# Fitting an antibody Fv to a DUF3791 helix-and-loop surface

A surface that mixes hydrophobic side chains, charges and a polar loop sets an antibody an awkward problem: it must cover the greasy parts without stripping water from polar groups that it cannot pair. The site considered here, on a DUF3791 domain-containing protein from Bacteroidales, was such a surface. All structures and binding changes described below were computed, and none was measured.

Target sequence: MNKEQQDKAMFVSFCIEQYAKAKNMATEDVVNLFEQYGIAEHFCEFYDVLHTQGGQWLVEEIDKMINERRK

Starting Fv: VH: QVQLVQSGAEVKKPGASVKVSCKASGYTITDFPINWMRQAPGQGLEWMGWIFAFFRETKYADKFQGRVTFTLDTSISTAYMELSRLRSDDTAVYYCARGSDSLPGLEYWGQGTLVTVSS VL: DVVMTQSPLSLPVTLGQPASISCRSSQSLDSPLERALLHWYLQKPGQSPQLLIYKVSDRASGVPDRFSGSGSGTDFTLKISRVEAEDVGVYYCMQLAGSSYTFGQGTKLEIK

Predicted starting complex, target first:
């Protein structure tokens, strides 16, 4: 795994932890939720834009994304 | 509560280097990138790059690649920008800035550091 | 790289009248969001820049509602419905493109 792949994985892990804390969810449940709605794939695709942004703002964007994809 | 305080004005000769400091308070400096900008007298803002210690990552704008170095001393919560081989057109106010937890964009700015390069 | 072009570069305005500032990017960028990561800053004389508008149209805390932003694709606009004396300064658009920021040249707003 090269540095870019490692950094993207670390960023996704950061998003999972931030979301789990904000929603009072177990980390495992957040992993499943992100997989169900393609959140990890999206954040990897837009890593360059998103990884420099604040965690609180990212949780809000993840909520919006999940809500849109449920519809 | 979040505050960025920069070092004082500097006067340098062409060919020298300058190192500007940016001391952060009210948060853990490794948790956000520190961006560096400059503004020549009477000119617009120019982005120079950022340092993000959490990812062990630096990004330099192409114009400054090879002349600028960003460093961070976490023990004193201070970021540094060093610009080498100074020219008269490097005369500018240099700013550090950080994004927000709650919104995108650069919300917190230092007060600026005037660097004058003259013979 | 993305180039941000502002117009006008100088904007003299009569107090109480509206003002409009345009910002155009050289290319439309893929965005993770419905709205672009395009922001507007005001730099008052002798001060550091301050954030006015983020994500095209959202006002930062404490920014009066006479300031509004709009646009999409490559064309963005900042409007001031009624200019006040405290609005004097240089306005910058800024866009996050990948992991790099790009500023417009600035628009100097003055009271005539």
């Amino acid at each position: 795994m090269n540095k870019e792949q490692q950094d993207k994985a670390m960023f996704v892990s950061f998003c999972i932890e931030q979301y789990a804390k904000a929603k009072n969810m177990a980390t495992e449940d957040v992993v499943n939720l992100f997989e169900q709605y393609g959140i990890a794939e999206h954040f990897c695709e837009f890593y360059d834009v998103l990884h420099t942004q604040g965690g609180q703002w990212l949780v809000e964007e993840i909520d919006k994304m999940i809500n849109e994809r449920r519809k | 509560q979040v505050q960025l305080v920069q070092s004082g004005a500097e006067v340098k000769k062409p060919g020298a280097s300058v190192k500007v400091s940016c001391k952060a308070s009210g948060y853990t400096i490794t948790d956000f990138p520190i961006n560096w900008m400059r503004q020549a007298p009477g000119q617009g803002l120019e982005w120079m790059g950022w340092i993000f210690a959490f990812f062990r990552e630096t990004k330099y704008a192409d114009k400054f690649q090879g002349r600028v170095t960003f460093t961070l001393d976490t023990s004193i919560s201070t970021a540094y920008m060093e610009l080498s081989r100074l020219r008269s057109d490097d005369t500018a106010v240099y700013y550090c800035a950080r994004g927000s937890d709650s919104l995108p964009g650069l919300e917190y700015w230092g007060q600026g550091t005037l660097v004058t390069v003259s013979s | 790289d993305v180039v941000m072009t502002q117009s006008p570069l100088s904007l003299p305005v009569t107090l109480g009248q509206p003002a409009s500032i345009s910002c155009r990017s050289s290319q439309s960028l893929d965005s993770p969001l419905e709205r672009a990561l395009l922001h507007w800053y005001l730099q008052k004389p002798g001060q550091s820049p301050q954030l006015l508008i983020y994500k095209v149209s959202d006002r930062a805390s404490g920014v009066p509602d006479r300031f509004s932003g709009s646009g999409s694709g490559t064309d963005f606009t900042l409007k001031i419905s009624r200019v006040e004396a405290e609005d004097v300064g240089v306005y910058y658009c800024m866009q996050l493109a990948g992991s790099s920021y790009t500023f417009g040249q600035g628009t100097k707003l003055e009271i005539k």

HC and LC mark the antibody's heavy and light chains, and residues without either prefix belong to the target. Numbering runs sequentially along each chain, with no antibody scheme applied.

In the starting model, CDR-H2 laid aromatic side chains against target Met10, Phe11, His51 and Thr52. CDR-H3 hydrogen-bonded to the main chain from Gly55 to Trp57, while the light chain met Val49, Trp57 and their neighbours. Each candidate carried one mutation and was compared with the incumbent, the best design up to that point.

## 1. HC Gly105→Ala

The HC Gly105→Ala variant was predicted to bind more tightly than the starting design, and it became the incumbent. Either residue only grazed target Gln53 from CDR-H3, although a new hydrogen bond appeared elsewhere, between the HC Phe55 backbone and Lys3. Alanine restricts the main chain more than glycine does, so it may have steadied the loop.

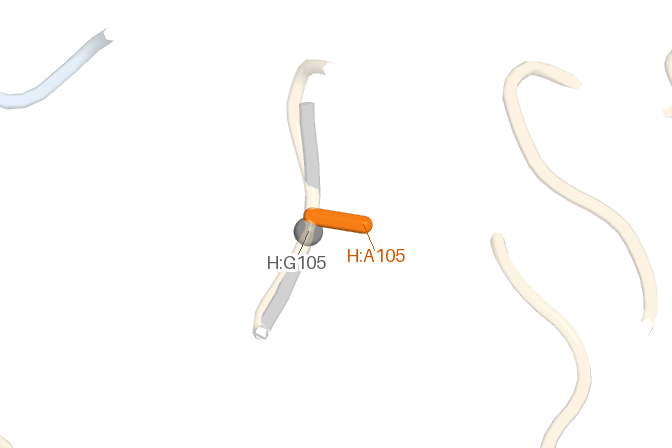
HC Gly105→Ala, with the old residue gray and the new one orange; target residues are blue in close-ups, but none is near enough to appear here. In every panel, a dashed line is a polar contact in that particular model; the text counts only contacts that most of the models share.

## 2. HC Pro104→Met

Against the incumbent, HC Pro104→Met lost heavily on predicted binding and was dropped. This CDR-H3 proline had rested against target Trp57, whereas the methionine candidate could not be placed reliably on the target. A flexible chain probably replaced neither the compact shape of the ring nor its restraint on the backbone.

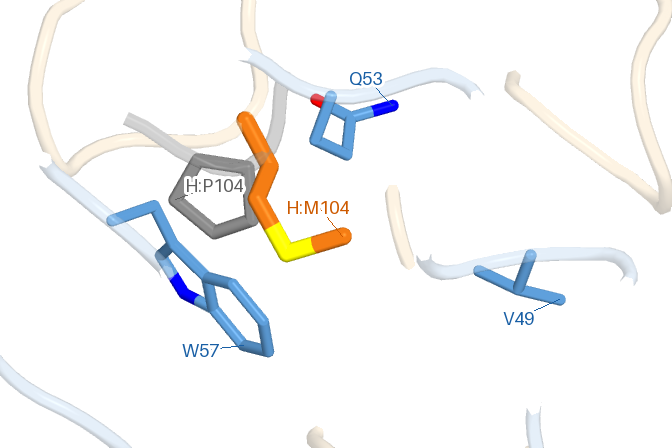
HC Pro104→Met beside target Val49, Gln53 and Trp57.

## 3. LC Ser99→Thr

With LC Ser99→Thr, the modelled hold on the target was far looser, and the incumbent stood. The serine in CDR-L3 had lain against target Asp48, but threonine left the binding geometry uncertain. Since the hydroxyl was retained, the added methyl branch may have crowded the contact or disturbed the loop.

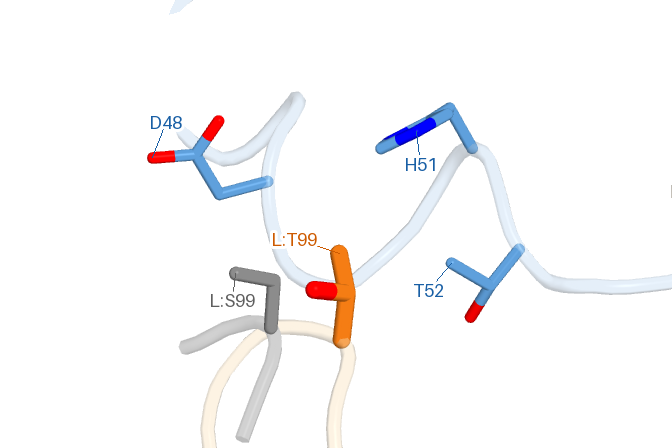
LC Ser99→Thr with target Asp48, His51 and Thr52.

## 4. HC Arg56→Asp

Carrying HC Arg56→Asp, the Fv was expected to bind more readily, and this mutation joined HC Ala105 in the incumbent. Both side chains made only glancing contact with target Lys3 from CDR-H2, but exchanging a positive charge for a negative one near a lysine plausibly improved the electrostatics. Across the interface, LC Glu34 gained a salt bridge to Lys64, and LC Pro32 lost contact with Val49.

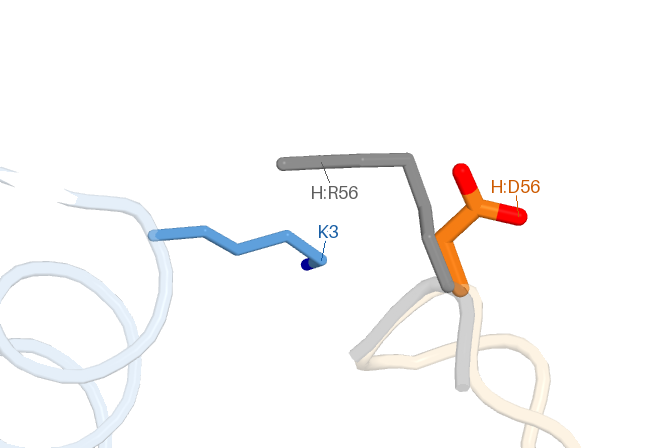
HC Arg56→Asp near target Lys3.

## 5. HC Pro104→Met

The model estimated that HC Pro104→Met, now made alongside HC Asp56, again greatly diminished binding. The proline's contact with target Trp57 gave way to a complex with no dependable arrangement. The charge reversal in CDR-H2 apparently did nothing to make CDR-H3 more tolerant, and proline stayed.

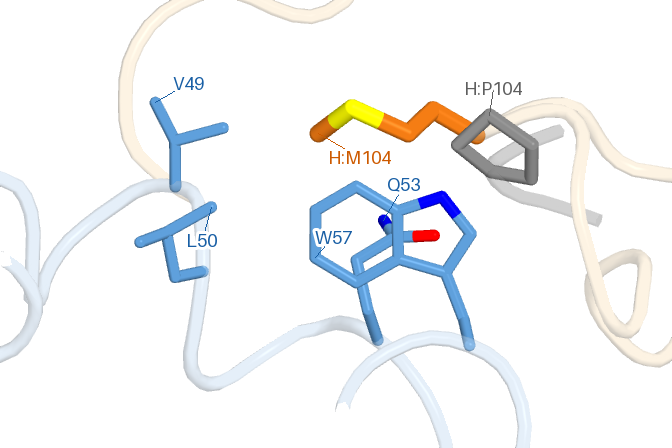
HC Pro104→Met among target Val49, Leu50, Gln53 and Trp57.

## 6. LC Gly98→Trp

The LC Gly98→Trp candidate was predicted to bind far less tightly than the incumbent and was set aside. Glycine had skimmed target Asp48 and Val49, yet the much larger tryptophan found no persistent partner on the target. This part of CDR-L3 may lack room for an indole, or may need a backbone conformation that glycine adopts more easily.

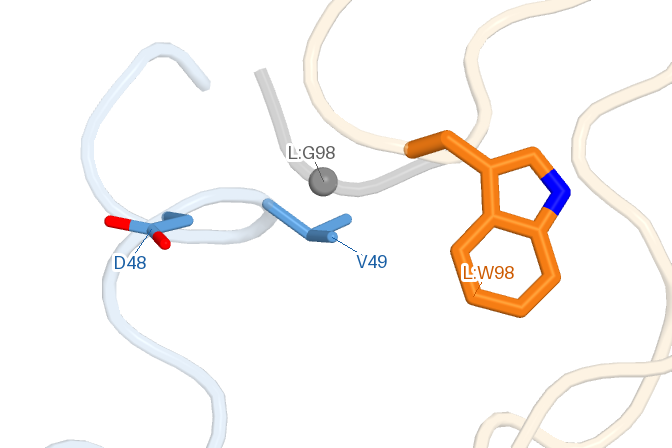
LC Gly98→Trp next to target Asp48 and Val49.

## 7. LC Leu96→Pro

LC Leu96→Pro fell far behind the incumbent on computed binding. Leucine had given CDR-L3 a hydrophobic contact with target Val49, and with proline no convincing complex emerged. Proline has a shorter reach and lacks a backbone NH, so lost packing and a distorted loop were both plausible causes.

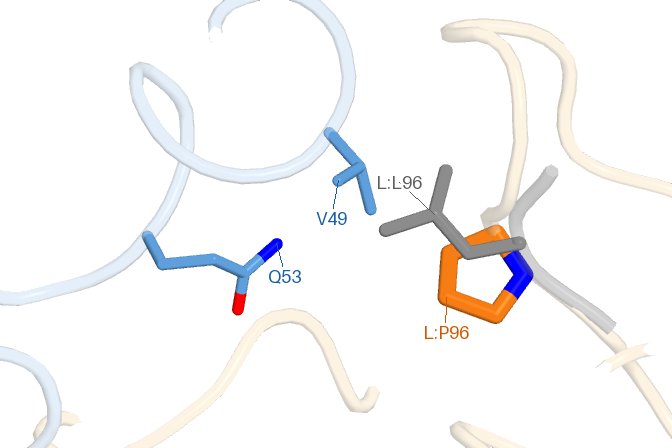
LC Leu96→Pro laid onto the earlier design's pose, with target Val49 and Gln53.

## 8. HC Ser102→Leu

Judged against the incumbent, HC Ser102→Leu had a looser predicted hold and was not kept. Leucine lay against target Gln56, as serine had. Its CDR-H3 neighbour HC Asp101, however, lost both its packing and its main-chain hydrogen bond with that glutamine. The larger, nonpolar side chain may have shifted the loop while offering nothing in return.

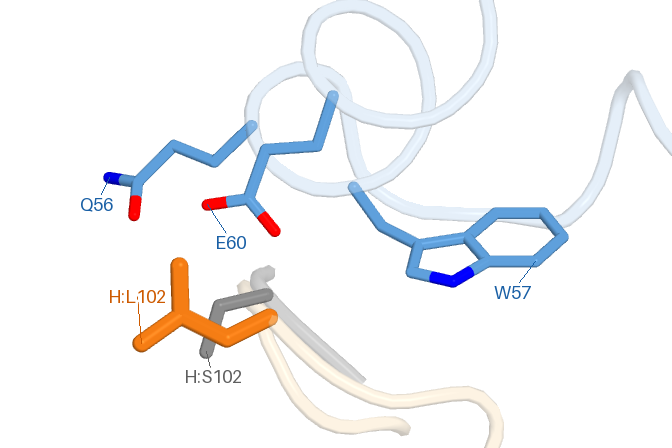
HC Ser102→Leu with target Gln56, Trp57 and Glu60.

## 9. HC Pro104→Tyr

With HC Pro104→Tyr, the Fv was expected to bind much less readily, so proline remained. An aromatic ring could in principle have taken over the contact with target Trp57, but this candidate had no well-defined placement. Taken with methionine, the result suggested that the position depended on proline's size or backbone geometry.

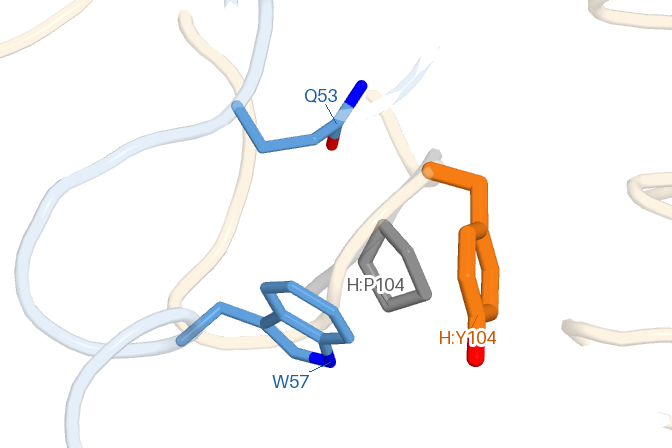
HC Pro104→Tyr beside target Gln53 and Trp57.

## 10. HC Phe55→Lys

By the model's estimate, HC Phe55→Lys diminished binding, leaving the incumbent in place. The CDR-H2 phenylalanine had touched target Asp7, Met10, Phe11 and His51, with its backbone hydrogen-bonded to Lys3. Lysine still reached Asp7 and Met10 and formed a salt bridge with the former, but it gave up Phe11, His51 and the hydrogen bond, and it put a positive charge near Lys3.

Among several shifts elsewhere, LC Glu34 lost its bridge to Lys64. The new ion pair was apparently poor compensation for a ring that had spanned the whole patch.

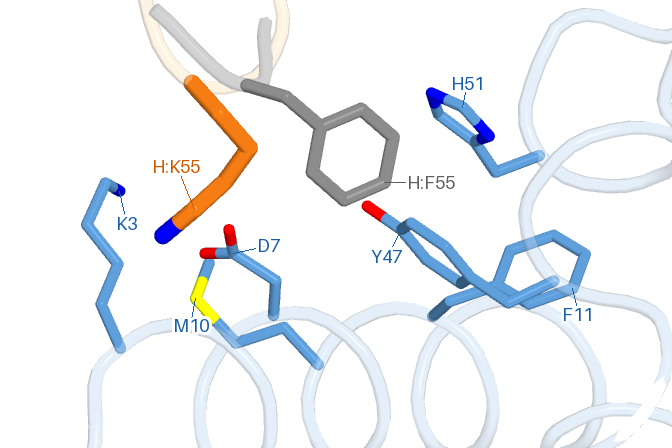
HC Phe55→Lys amid target Lys3, Asp7, Met10, Phe11, Tyr47 and His51.

## 11. HC Asp101→Glu

The HC Asp101→Glu variant was predicted to bind about as tightly as the incumbent, which was retained. The aspartate side chain had hydrogen-bonded to the backbone of target Gly55 and Gln56, and to the Gln56 side chain. Glutamate kept the bond to the Gln56 backbone, the packing there and the main-chain pairing with Gln56 and Trp57.

Meanwhile, LC Leu33 left Trp57, and LC Glu34 approached the like-charged Glu61. A longer carboxylate seemed acceptable so long as it still engaged the target backbone.

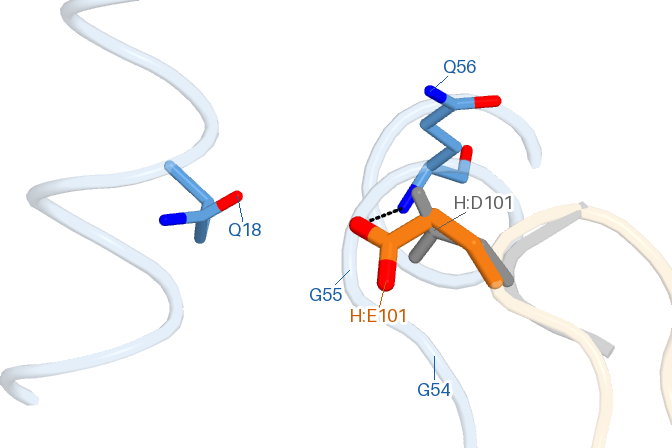
HC Asp101→Glu with target Gln18, Gly54, Gly55 and Gln56.

## 12. HC Asp101→His

Against the incumbent, HC Asp101→His lost by a wide margin on predicted binding. Histidine preserved the main-chain pairing with target Gln56 and Trp57, but neither the side-chain hydrogen bonds nor the packing against Gln56. That pointed to the carboxylate, a good acceptor for backbone NH groups, as an important part of this contact.

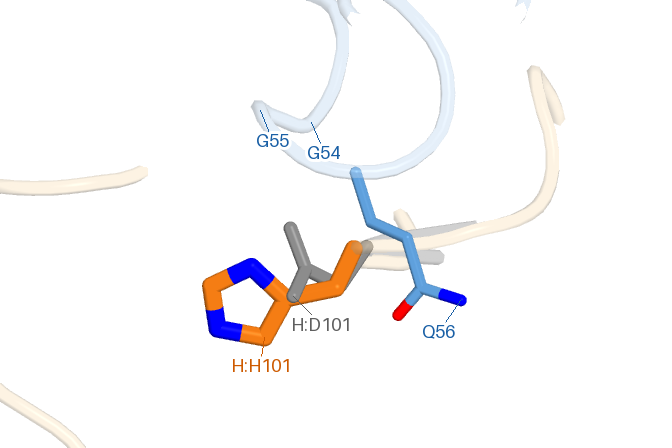
HC Asp101→His beside target Gly54, Gly55 and Gln56.

## 13. LC Leu33→Arg

The modelled hold of LC Leu33→Arg was far looser than the incumbent's, and leucine stayed. From CDR-L1, leucine had nestled against target Leu50 and Trp57. Arginine met His42 instead, and the adjacent LC Glu34 lost its salt bridge to Lys64. The charged group was probably too costly to bury against that hydrophobic surface.

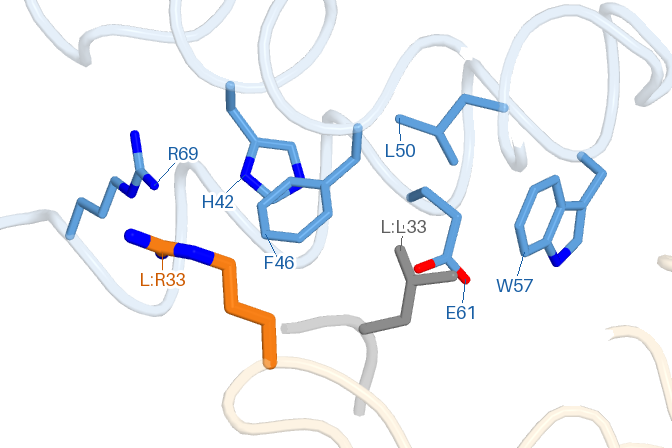
LC Leu33→Arg with target His42, Phe46, Leu50, Trp57, Glu61 and Arg69.

## 14. HC Ser102→Thr

Bearing HC Ser102→Thr, the Fv was expected to bind much as before, and the mutation was not carried forward. Threonine maintained the contact with target Gln56. HC Phe32 gained a contact with Gly54 and LC Ser99 with Asp48, while LC Leu33 parted from Leu50.

HC Asp101 lost the same Gln56 contacts as it had beside leucine, so those losses alone could not explain the leucine result. Threonine's smaller size, its hydroxyl or the contacts gained elsewhere may have made the difference.

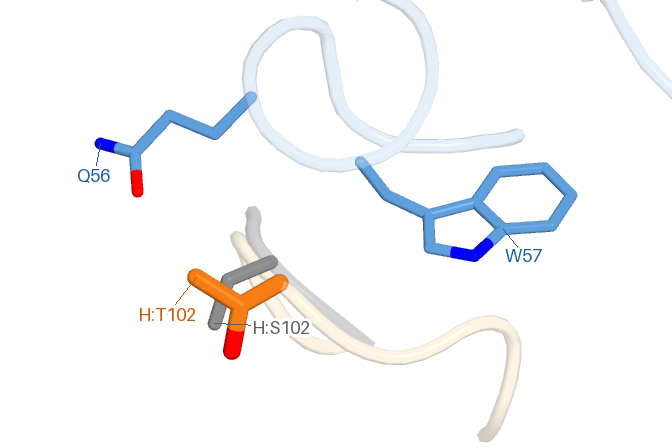
HC Ser102→Thr next to target Gln56 and Trp57.

## 15. HC Phe55→Val

The model estimated that HC Phe55→Val sharply reduced binding, and the candidate was dropped. Where phenylalanine had spanned target Asp7, Met10, Phe11 and His51, valine yielded no trustworthy complex. Hydrophobicity alone seemed insufficient, and a short, branched side chain probably lacked the reach that even lysine had offered.

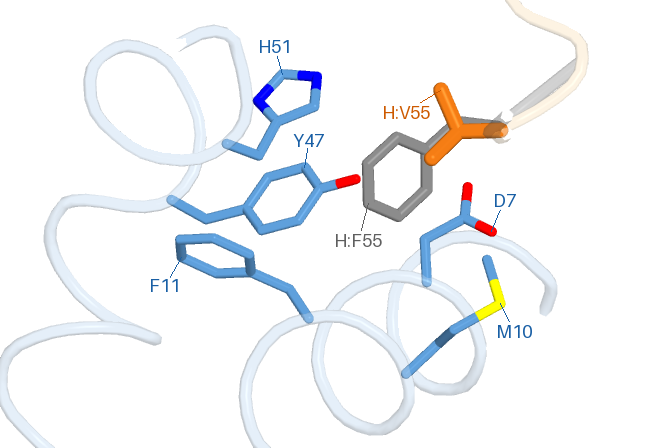
HC Phe55→Val superimposed on the earlier design's pose, with target Asp7, Met10, Phe11, Tyr47 and His51.

## 16. HC Asp101→Ile

The HC Asp101→Ile candidate was predicted to bind far less tightly, so aspartate was kept. The incumbent's hydrogen bonds along target Gly55 to Trp57 were well defined, but the variant could not be positioned with any certainty. Isoleucine's side chain cannot accept a hydrogen bond, which fitted the need for a carboxylate inferred from glutamate and histidine.

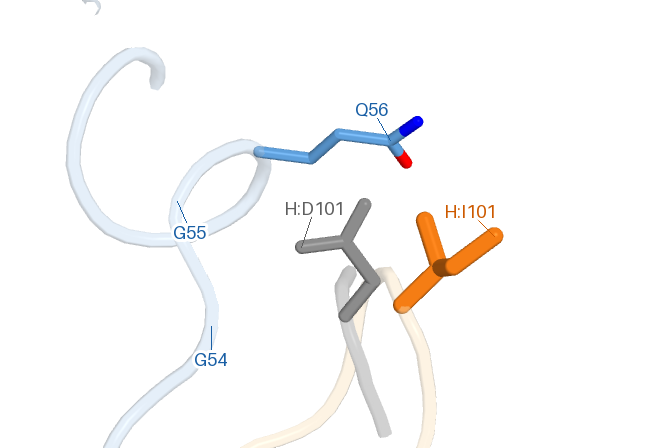
HC Asp101→Ile overlaid on the earlier design's pose, with target Gly54, Gly55 and Gln56.

## 17. HC Phe52→Asn

HC Phe52→Asn trailed the incumbent badly on computed binding. This CDR-H2 ring had covered target His51 and Thr52, and with asparagine the mode of binding became unclear. A small polar amide presumably could not supply the same broad, flat packing surface.

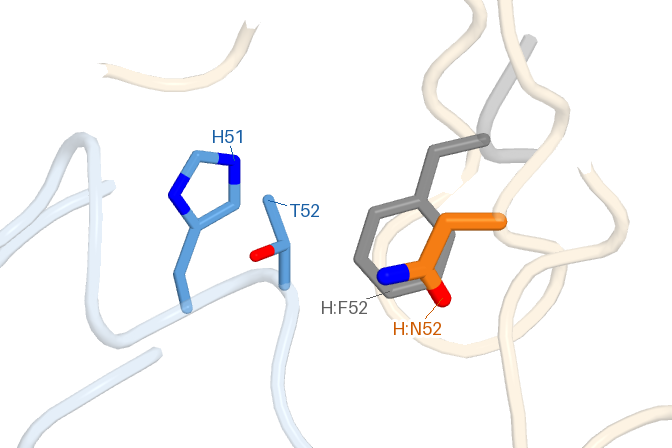
HC Phe52→Asn beside target His51 and Thr52.

## 18. HC Phe55→Tyr

Judged against the incumbent, HC Phe55→Tyr had a firmer predicted hold and was adopted. Tyrosine kept the backbone hydrogen bond to target Lys3 and the contacts with Asp7, Met10, Phe11 and His51. Elsewhere, LC Leu33 lost Leu50, and LC Glu34 lost its bridge to Lys64.

The contacts therefore did not explain the gain. A hydroxyl might suit this partly polar patch, but no new hydrogen bond was seen.

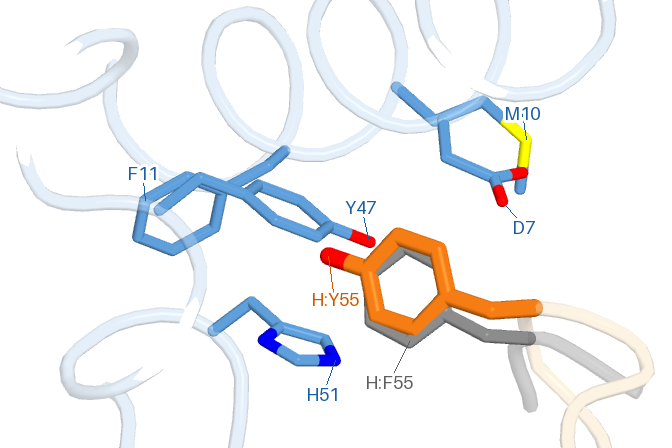
HC Phe55→Tyr among target Asp7, Met10, Phe11, Tyr47 and His51.

## What the target asked of a binder

The best design of the series combined HC Gly105→Ala, HC Arg56→Asp and HC Phe55→Tyr. It ranked far above the start in predicted binding, and its interface was modelled with confidence.

Final Fv: VH: QVQLVQSGAEVKKPGASVKVSCKASGYTITDFPINWMRQAPGQGLEWMGWIFAFYDETKYADKFQGRVTFTLDTSISTAYMELSRLRSDDTAVYYCARGSDSLPALEYWGQGTLVTVSS VL: DVVMTQSPLSLPVTLGQPASISCRSSQSLDSPLERALLHWYLQKPGQSPQLLIYKVSDRASGVPDRFSGSGSGTDFTLKISRVEAEDVGVYYCMQLAGSSYTFGQGTKLEIK

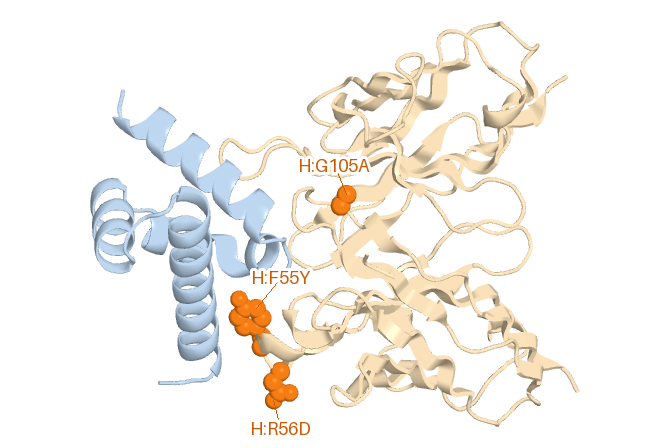
The whole final complex, with the target pale blue, the Fv pale orange and the side chains that differ from the start as orange spheres.

The predictions favored an aromatic face on CDR-H2. HC position 55 did best with a ring spanning target Asp7, Met10, Phe11 and His51, with tyrosine ahead of phenylalanine, and HC Phe52 was preferred to a small amide over His51 and Thr52. Around them, HC Pro33 and HC Trp50 met Thr52, HC Phe54 met Met10, and HC Glu57 hydrogen-bonded to His51, although none of these was varied. Near Lys3, aspartate was favored over arginine at HC position 56.

In CDR-H3, the models favored a carboxylate at HC 101 to engage the target backbone around Gln56, and a small hydroxyl-bearing residue at HC 102. They also preferred proline at HC 104 against Trp57, and alanine over glycine at HC 105. On the light chain, they favored LC Leu96 against Val49, and leucine over arginine at LC 33, even though the final model showed no steady contact from that position.

The changes to avoid, on these predictions, were removing the rings at HC 52, HC 55 or HC 104, neutralizing HC 101, putting proline at LC 96, and adding bulk at LC 98 or LC 99. Salt bridges were an unreliable guide, since one formed to Asp7 in a candidate predicted to be weaker, and the best design did without the one to Lys64. Aromatic coverage and hydrogen bonds to the target backbone appeared to matter more.